Antibody Fv substitutions against an Lrp/AsnC family regulator

The surface covered by this Fv combines a short exposed loop, a helical face with both hydrophobic and charged side chains, and a neighboring stretch of β-strands. It belongs to an Lrp/AsnC family transcriptional regulator from Thermoprotei, and the sequence used may be a single domain of that protein. All structures here are modeled, and every effect on binding is a prediction drawn from them rather than a measurement.

Target sequence: MKELLKDEAEIKRRLCEGLTGPTLSLVLDRRLVDIEAVRKVILKYEVGNLIDSRLLPLKGEAEQSFVLVIRLKEKECVASCDEKCGSRDTMCFGDCFFECLSSIRDEVESKLCR

Starting Fv: VH: QVQLQESGPGLVKPSETLSLTCTVSGGSVTRPFFDWGWIRQPPGKGLEWIGSINDRRRTNYNPSLKSRVTISVDTSKNQFSLKMNSMTAADTAVYYCARFNQGFPELAERHPGGVVDYWGQGTLVTVSS VL: QSALTQPPSVSGAPGQRVAISCTGSSANINPEFGVHWYQQLPRTAPKLLIYGNDKRPSGVPDRFSGSQSGTSASLVITGLQPEDEADYFCQSYDVITNSWVFGTGTKVTVL

Computed backbone of the complex, before any changes:
């Protein structure tokens, strides 16, 4: 049987592609990927403060079917842009949020994709 | 209001390369957090995502098509393009260019995300001798 | 393999309720990422109808509703109208293949 993915370079590449890709997230199957190896990469490349992670159980899957969901830390952008613009000024909020999140994505890209 | 317009040949010979271009107006191909890409629909059939390119030039392709697809952006013309090699009769379809809105879970209650929010009118490409 | 499964067709009389299922896998239908629905009128491009499982964009009548449970989603049309006769597609994102995935499509016929 195949061993769990533990290779630093491959984990780094997947984090880069997921966090800077269409969903700004990476979903990792615990049956295929060593979660501790992922944490080590997050620590080594100093991106822990730029992301959120959580375990998501998969309904209808085999025993212990969990995925690790890793995504950009968007909550700070929501909070600061709500304060700046108020949630009712959708144009101000949208521009603020996308600028804030673009900054987070740029930092992730510089740390994981280069 | 964003508008998308496909251009390119409607007829392609078998084994040749399809080349389509999408011109974007009312928006910019460099706007963060949007993907620009292509979806096709064979006559009387469903939709198939071909691939997309984001504002950082990262491409993402349908695995079944990846070996023969290239999507690129020309920011000076505000356009993006599809090249698909080795066309066969099975590739006859309406080809749509599209804007894909990236999803943001923290905004899910406020704004659409993870969706195709603008479509071109579609262009029929027929692969025939 | 990279398609969500939908029934090929459903039908109903004006005023009736129809439901369209969309079935996938845990990789493409899950609580983390939403299922979206498109209406395609004859000879036109698709139009977004439902996003994030159950949310309607501005201008979509409230007779259209959606839901998601497990690895399936559903689009419901109540008070069926003649103009609802169209093809309907679900769409999601597959996190294993990093792919935008559409359903196989359902033709709604108004009798």
């Amino acid at each position: 049987m195949k061993e769990l993915l533990k290779d630093e370079a491959e984990i780094k590449r997947r984090l880069c592609e997921g966090l800077t890709g269409p969903t700004l997230s990476l979903v990792l199957d615990r049956r295929l990927v060593d979660i501790e190896a992922v944490r080590k990469v997050i620590l080594k490349y100093e991106v822990g403060n730029l992301i959120d992670s959580r375990l998501l159980p998969l309904k209808g899957e085999a025993e212990q079917s969990f995925v690790l969901v890793i995504r950009l830390k968007e909550k700070e952008c929501v909070a600061s842009c709500d304060e700046k613009c108020g949630s009712r000024d959708t144009m101000c909020f949208g521009d603020c949020f996308f600028e804030c999140l673009s900054s987070i994505r740029d930092e992730v890209e510089s740390k994981l994709c280069r | 209001q964003v508008q998308l317009q496909e251009s390119g040949p409607g007829l392609v010979k078998p084994s040749e390369t399809l080349s389509l271009t999408c011109t974007v107006s009312g928006g910019s191909v460099t706007r963060p957090f949007f993907d620009w890409g292509w979806i096709r629909q064979p006559p009387g059939k469903g939709l198939e995502w071909i691939g997309s390119i984001n504002d950082r030039r990262r491409t993402n392709y349908n695995p079944s098509l990846k070996s023969r697809v290239t999507i690129s952006v020309d920011t000076s013309k505000n356009q993006f393009s599809l090249k698909m090699n080795s066309m066969t009769a099975a590739d006859t379809a309406v080809y749509y260019c599209a804007r894909f809105n990236q999803g943001f879970p923290e905004l899910a209650e406020r704004h659409p995300g993870g969706v195709v929010d603008y479509w071109g009118q579609g262009t029929l490409v027929t692969v025939s001798s | 393999q990279s398609a969500l499964t939908q029934p090929p067709s459903v039908s109903g009389a004006p005023g009736q309720r129809v439901a369209i299922s969309c079935t996938g896998s845990s990789a493409n239908i899950n609580p983390e990422f939403g299922v979206h629905w498109y209406q395609q009128l004859p000879r036109t491009a698709p139009k977004l109808l439902i996003y994030g499982n159950d949310k309607r964009p501005s201008g979509v009548p409230d007779r259209f509703s959606g839901s998601q449970s497990g690895t399936s989603a559903s689009l419901v049309i109540t008070g069926l109208q003649p103009e609802d006769e169209a093809d309907y597609f679900c769409q999601s994102y597959d996190v294993i293949t990093n792919s935008w995935v559409f359903g196989t499509g359902t033709k709604v016929t108004v009798l």

Numbering is sequential along each chain and follows no antibody scheme. Binder residues are marked VH or VL. In the starting model, the VH loops lie across the target's helices and its T20–L24 loop, while VL spans that loop and the strands. A script chooses the substitutions. Each mutant is built on and compared with the incumbent, the best design so far, which is initially the starting Fv.

Mutant 1. VL Y93V. Predicted affinity annotation: a decline from the incumbent. The CDR-L3 tyrosine rests against target P22 and T23, whereas valine reaches only T23. Aromatic rings pair well with proline, and the short branched side chain probably leaves that part of the loop less well covered. The tyrosine stays.

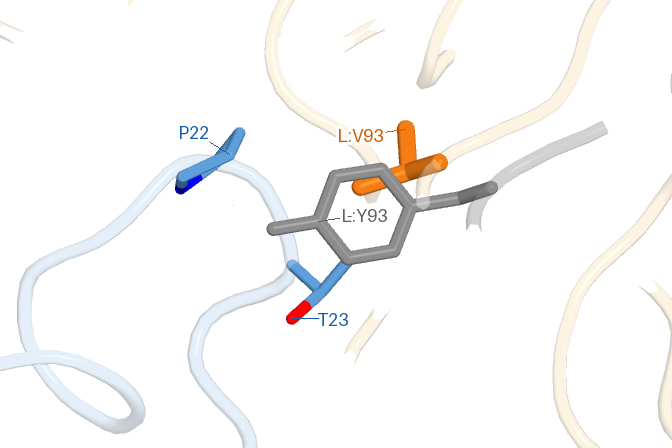
VL Y93V beside target P22 and T23, with the old side chain in gray, the new one in orange and target residues in blue. Each close-up shows one of several predicted models, with close polar atoms joined by dashes; the text follows the consensus of the predictions, so the two can differ.

Mutant 2. VL P31S. The predicted effect on binding is neutral. Neither proline nor serine keeps a steady contact with the target from this CDR-L1 position, which may explain the tolerance. Elsewhere VH Q102 picks up target L24 without evident benefit. The incumbent is unchanged.

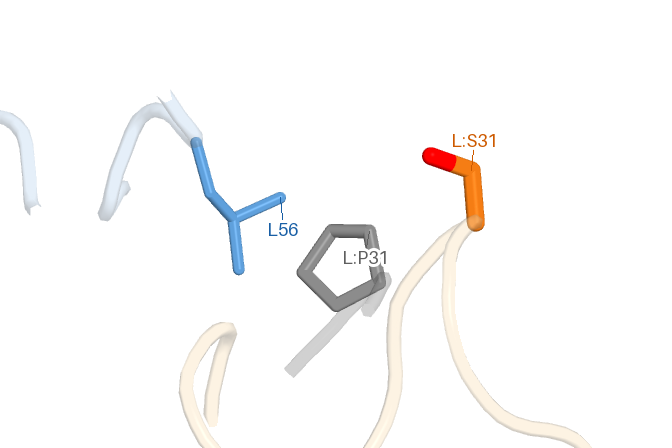
VL P31S, shown with target L56.

Mutant 3. VL S26Y. Between the incumbent and this mutant, neither is predicted to be the better binder. The CDR-L1 serine touches target L58. Tyrosine keeps that contact, extends to target V67 and hydrogen-bonds to target D29. Meanwhile, the backbone hydrogen bond from VH E106 to target E74 disappears, so gains and losses may cancel. The substitution is not kept.

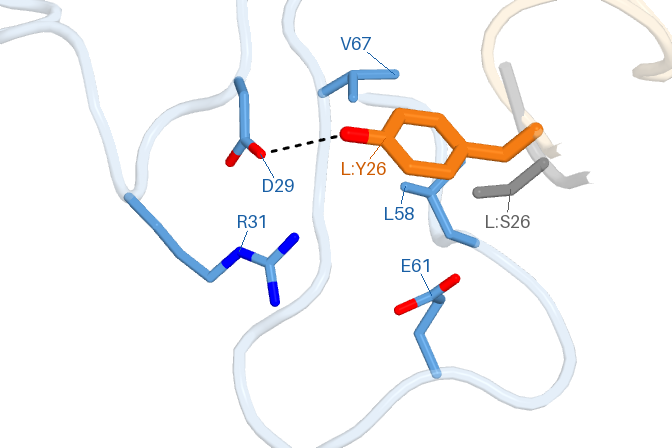
VL S26Y among target D29, L58, E61 and V67.

Mutant 4. VH N54V/VL N30T. With this pair in place, predicted binding falls sharply, and the model cannot place the Fv reliably. In the incumbent, VH N54 in CDR-H2 hydrogen-bonds to the backbone of target T20, while VL N30 in CDR-L1 only grazes target L56. A valine side chain cannot make that hydrogen bond, which makes VH N54V the likelier cause, though the two are not tested separately. Both are discarded.

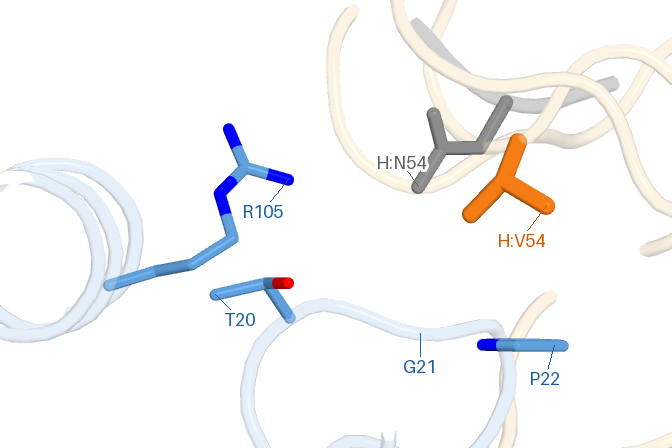
VH N54V near target T20, G21, P22 and R105.

Mutant 5. VH Q102W. Predicted affinity annotation: no real departure from the incumbent. The CDR-H3 glutamine lies against target P22. Tryptophan spreads over target P22, T23 and L24 and hydrogen-bonds to the P22 backbone, but the pose shifts. VH F104 loses target L24, F97 and F98, while VH R31 and VH F34 move onto F98. The bulky indole appears to trade one set of hydrophobic contacts for another, and glutamine is retained.

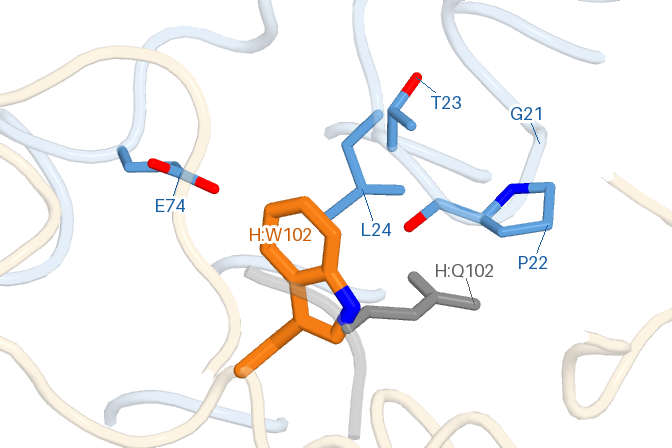
VH Q102W with target G21, P22, T23, L24 and E74.

Mutant 6. VH E106D/G114L. The predicted effect on binding is favorable. Both positions are in CDR-H3. Like the glutamate it replaces, VH D106 makes a backbone hydrogen bond to target E74 and lies against target E74 and K75, but its shorter side chain brings negative charge close to that of E74. VH G114 has no lasting target contact, and leucine there just brushes target T23.

The leucine may add nonpolar cover or restrict a flexible loop. The small contact changes do not settle the cause, and this comparison cannot apportion the gain. The double mutant becomes the incumbent.

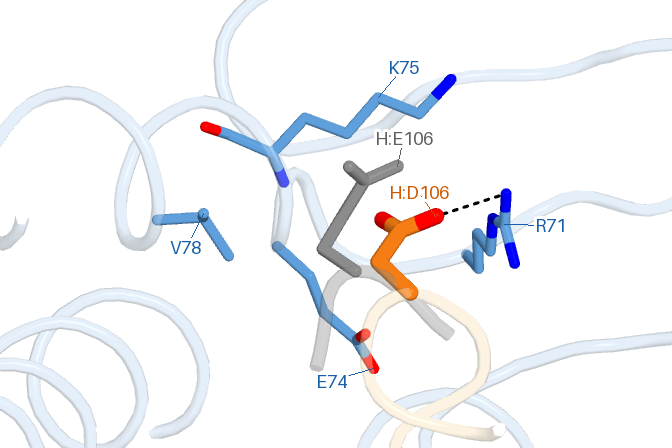
VH E106D alongside target R71, E74, K75 and V78.

Mutant 7. VH P32Q/D35T. The models favor neither this mutant nor the incumbent as a binder. In CDR-H1, glutamine turns the proline's marginal touch on target S102 into a hydrogen bond, while threonine gives up the aspartate's contact with target P22. VH Q102 also gains a hydrogen bond to the P22 backbone. Surface hydrogen bonds compete with water, so they may do no more than offset the lost packing. Neither substitution is carried forward.

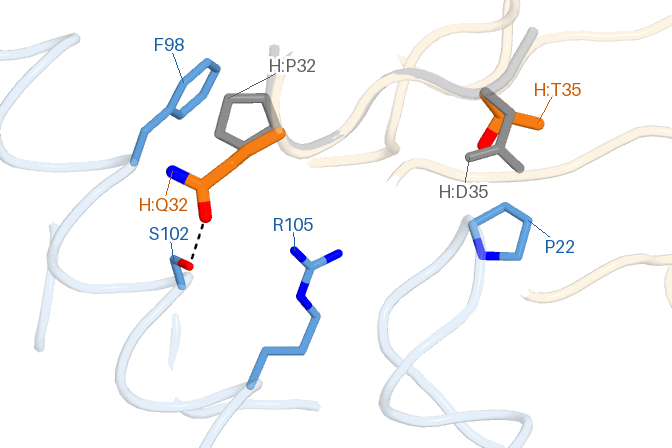
VH P32Q/D35T with target P22, F98, S102 and R105.

Mutant 8. VH F33D/VL Y93P. With these substitutions, predicted binding drops steeply and no trustworthy pose emerges. VH F33 in CDR-H1 normally nestles among target L24, F98, L101, S102 and R105, and VL Y93 contacts target T23 in this incumbent. Aspartate would put a charge into a largely hydrophobic patch, while proline removes the tyrosine ring and constrains the CDR-L3 backbone. Either could be damaging, and the pair is dropped.

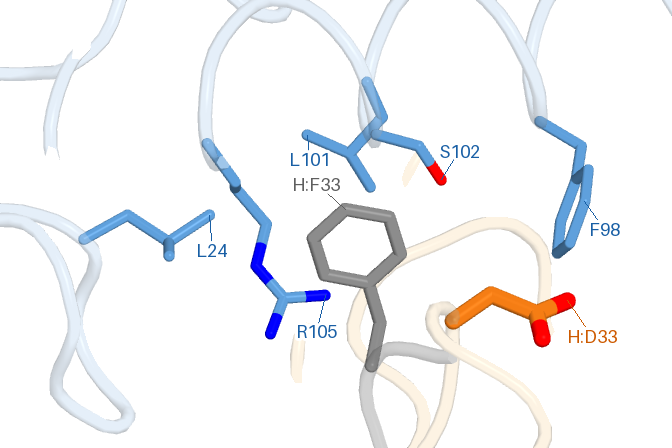
VH F33D facing target L24, F98, L101, S102 and R105.

Mutant 9. VH R57G/VL V95W. Predicted affinity annotation: an improvement over the incumbent. VH position 57 in CDR-H2 has no persistent target contact as arginine or glycine, although its neighbor VH R56 gains a hydrogen bond to target S102. In CDR-L3, VL V95 touches target V27, and tryptophan covers both V27 and V67.

A broad ring suits these nonpolar strand residues, and glycine might let CDR-H2 settle differently. Neither substitution is isolated, so the credit belongs to the pair, and both enter the incumbent.

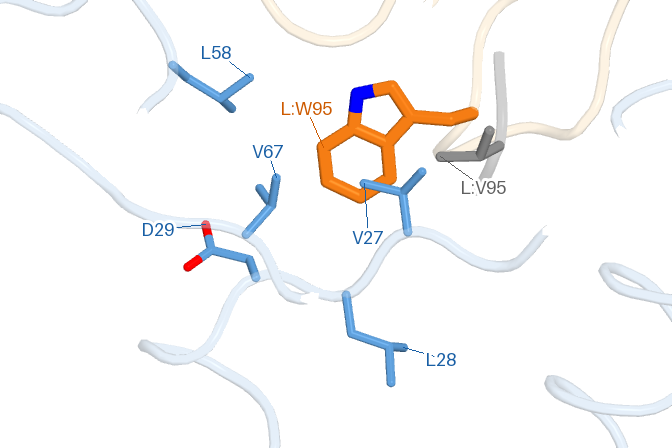
VL V95W over target V27, L28, D29, L58 and V67.

Mutant 10. VH D55R/VL Y93T. The predicted effect on binding is strongly detrimental, and the pose becomes uncertain. In the incumbent, VH D55 in CDR-H2 forms a salt bridge with target R105, and VL Y93 covers target P22 and T23. Arginine would replace that attraction with repulsion, while threonine removes the same ring whose loss appears costly in mutant 1. Their separate shares are unknown, and neither is kept.

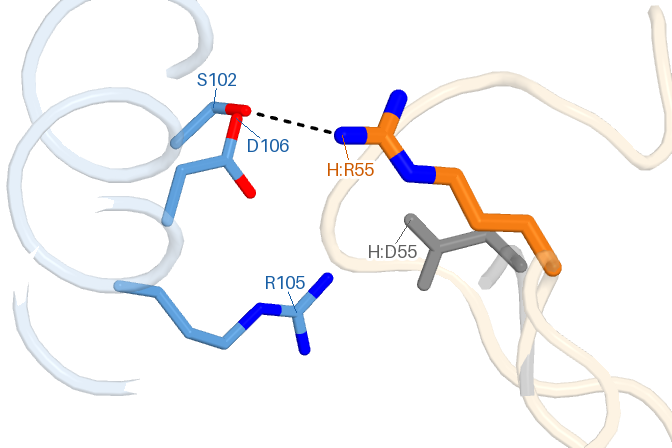
VH D55R near target S102, R105 and D106.

Mutant 11. VH D106E. Of the incumbent and this mutant, the better predicted binder is the mutant. Restoring the original glutamate preserves the backbone hydrogen bond to target E74 and the packing against target E74 and K75. It also adds contact with target V78 and removes the close approach of like charges. The extra methylene probably lets the carboxylate clear E74 while supplying more surface against the helix.

This suggests that VH G114L accounts for the gain in mutant 6, although the background has since changed. The new incumbent has VH E106 and keeps that leucine.

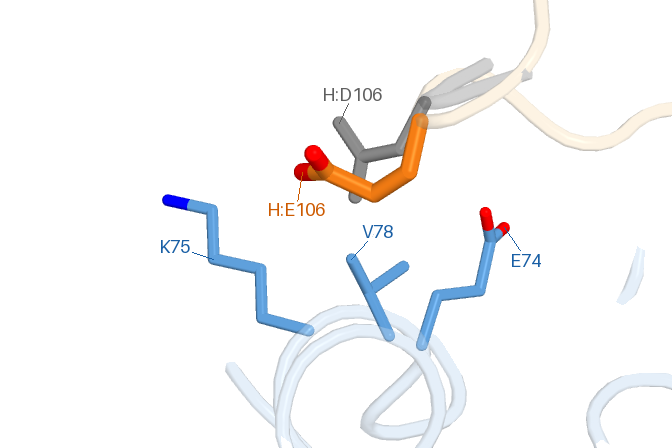
VH D106E beside target E74, K75 and V78.

Mutant 12. VH A108Q/V116N. With both in place, predicted binding falls a long way. Neither CDR-H3 position holds a steady target contact before or after, yet the interface rearranges. Target P22 loses its packing with VH Q102 and VH L114, along with its backbone-to-backbone hydrogen bond to VH G103. New contacts from VH Q102 to target T23, VH R31 to target F98 and VH R56 to target R105 evidently do not compensate. The small nonpolar originals may help shape CDR-H3, and they remain.

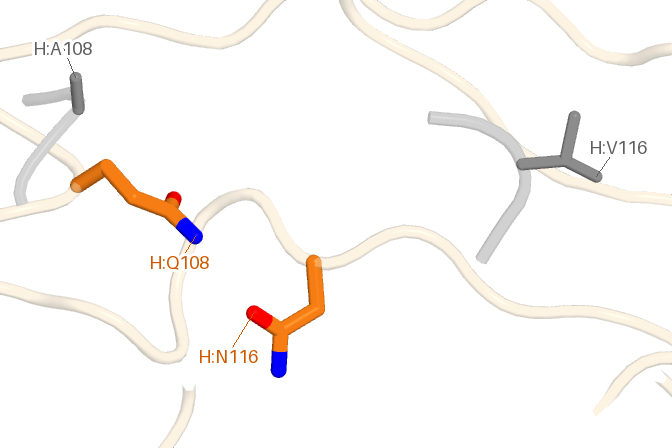
VH A108Q/V116N, with no target residue near enough to be drawn.

Mutant 13. VH G113E/VL G34D. Predicted affinity annotation: a large decline from the incumbent. These positions, in CDR-H3 and CDR-L1 respectively, make no stable target contact with either the old or the new residues. Even so, VL F33 loses target T23 and VL W95 loses target V67. Replacing glycine with a charged side chain can crowd a loop or disfavor its backbone conformation, so an indirect effect is plausible. The incumbent stands.

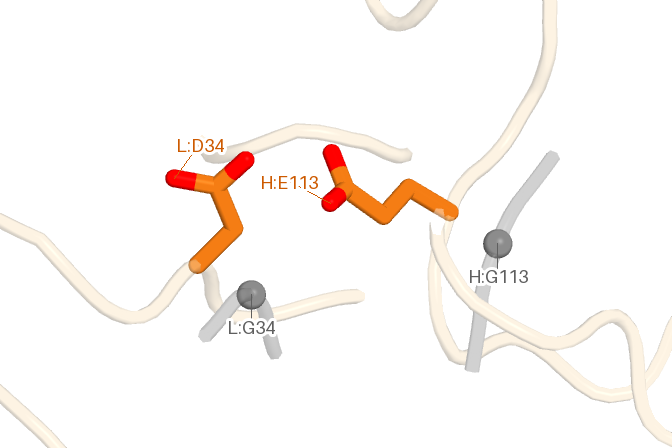
VH G113E/VL G34D, with no target residue within drawing distance.

Mutant 14. VH E109R/G113E. The predicted effect on binding is markedly unfavorable. Neither CDR-H3 position engages the target steadily in either design, and the contacts do not explain the loss. VH G113E is shared with mutant 13, which casts suspicion on it, but the charge reversal at VH 109 could also contribute. Both are discarded.

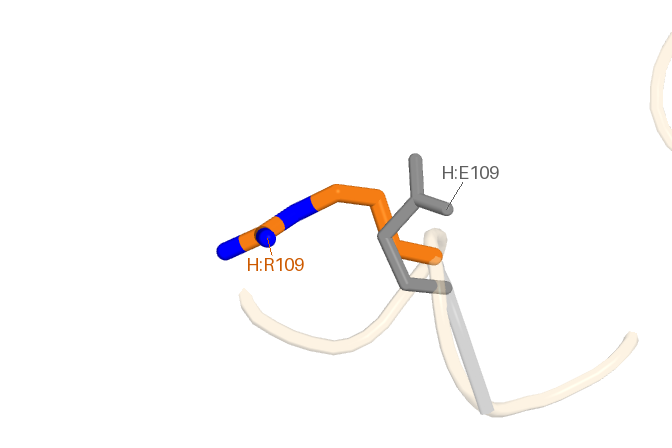
VH E109R, with no target residue close enough to show.

Mutant 15. VH V115L/VL G34D. Of the two designs, the incumbent is predicted to bind better. VH 115 in CDR-H3 and VL 34 in CDR-L1 lack steady target contacts both before and after. Elsewhere, VH L107 gains contact with target F93 and VL S26 loses a hydrogen bond to target E61. This exchange hints at small loop movements without identifying which substitution is responsible. The pair is not kept.

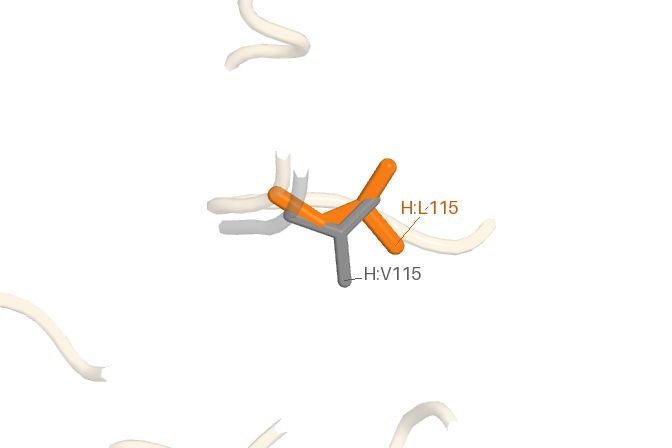
VH V115L, with no target residue in range of the close-up.

Mutant 16. VH V115L. With this substitution alone, predicted binding falls substantially. Neither valine nor leucine makes a lasting target contact, and VH L107 again gains target F93, so the contacts leave the drop unexplained. The β-branched valine may support CDR-H3 in a way leucine cannot.

VH V115L is thus sufficient for a loss. Since mutant 15 declines less, VL G34D adds no evident harm in that setting, which further implicates VH G113E in mutant 13. The valine stays.

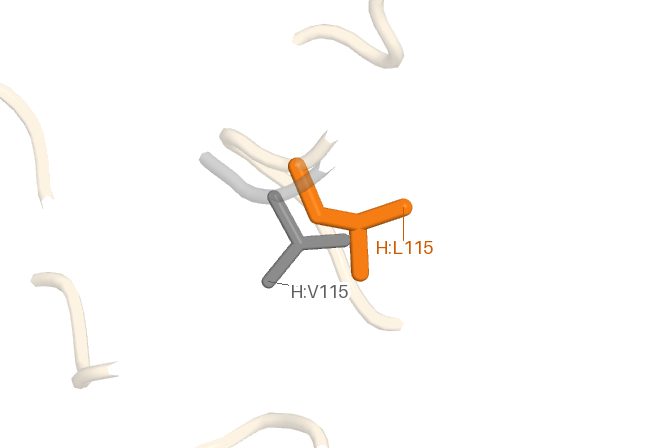
VH V115L as a single substitution, with no target residue near enough to appear.

The best design overall is mutant 11, which differs from the start by VH R57G/G114L and VL V95W. It is predicted to bind far better than the starting Fv, and its interface is modeled with confidence.

Final Fv: VH: QVQLQESGPGLVKPSETLSLTCTVSGGSVTRPFFDWGWIRQPPGKGLEWIGSINDRGRTNYNPSLKSRVTISVDTSKNQFSLKMNSMTAADTAVYYCARFNQGFPELAERHPGLVVDYWGQGTLVTVSS VL: QSALTQPPSVSGAPGQRVAISCTGSSANINPEFGVHWYQQLPRTAPKLLIYGNDKRPSGVPDRFSGSQSGTSASLVITGLQPEDEADYFCQSYDWITNSWVFGTGTKVTVL

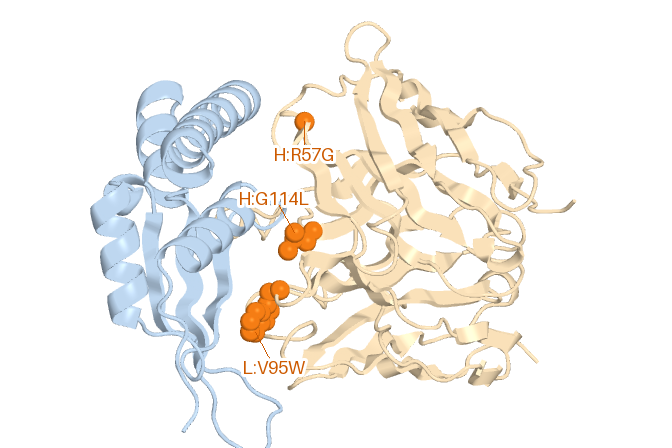
The whole final complex, with the target in pale blue, the binder in pale orange and side chains that differ from the start as orange spheres.

For this target, the predictions favor close, largely nonpolar cover of the exposed loop. VL Y93 and VH L114 lie against target P22 and T23, supported by VH Q102, VL W100, VL F33 and the backbone of VH G103. The tyrosine has the most direct evidence, since valine alone weakens predicted binding. On the helical face, the models place aromatic VH F33 and VH F104 over the patch formed by target L24, F97, F98 and L101. On the strands, they favor a design with a large ring at VL 95 spanning target V27 and V67, obtained together with glycine at VH 57.

Around these patches, the favored design matches charges. Acidic VH D55 meets target R105, basic VH R56 meets target D106, and acidic VL E32 meets target R54 and R71. Beside target E74, glutamate is preferred to aspartate at VH 106. Hydrogen-bonding side chains suit target T20, which engages VH R58 in the final model and VH N54 at the start.

The predictions argue against shrinking VL Y93 and, from paired substitutions only, against putting charge at VH 33, reversing it at VH 55 or making VH 54 nonpolar. Extra contacts at VL 26 or VH 102 bring no predicted gain when others are lost. Finally, they favor leaving VH A108, E109, G113, V115 and V116 alone, with V115 the only one tested singly. These residues make no steady contact with the target, but they may hold CDR-H3 in the shape that fits it.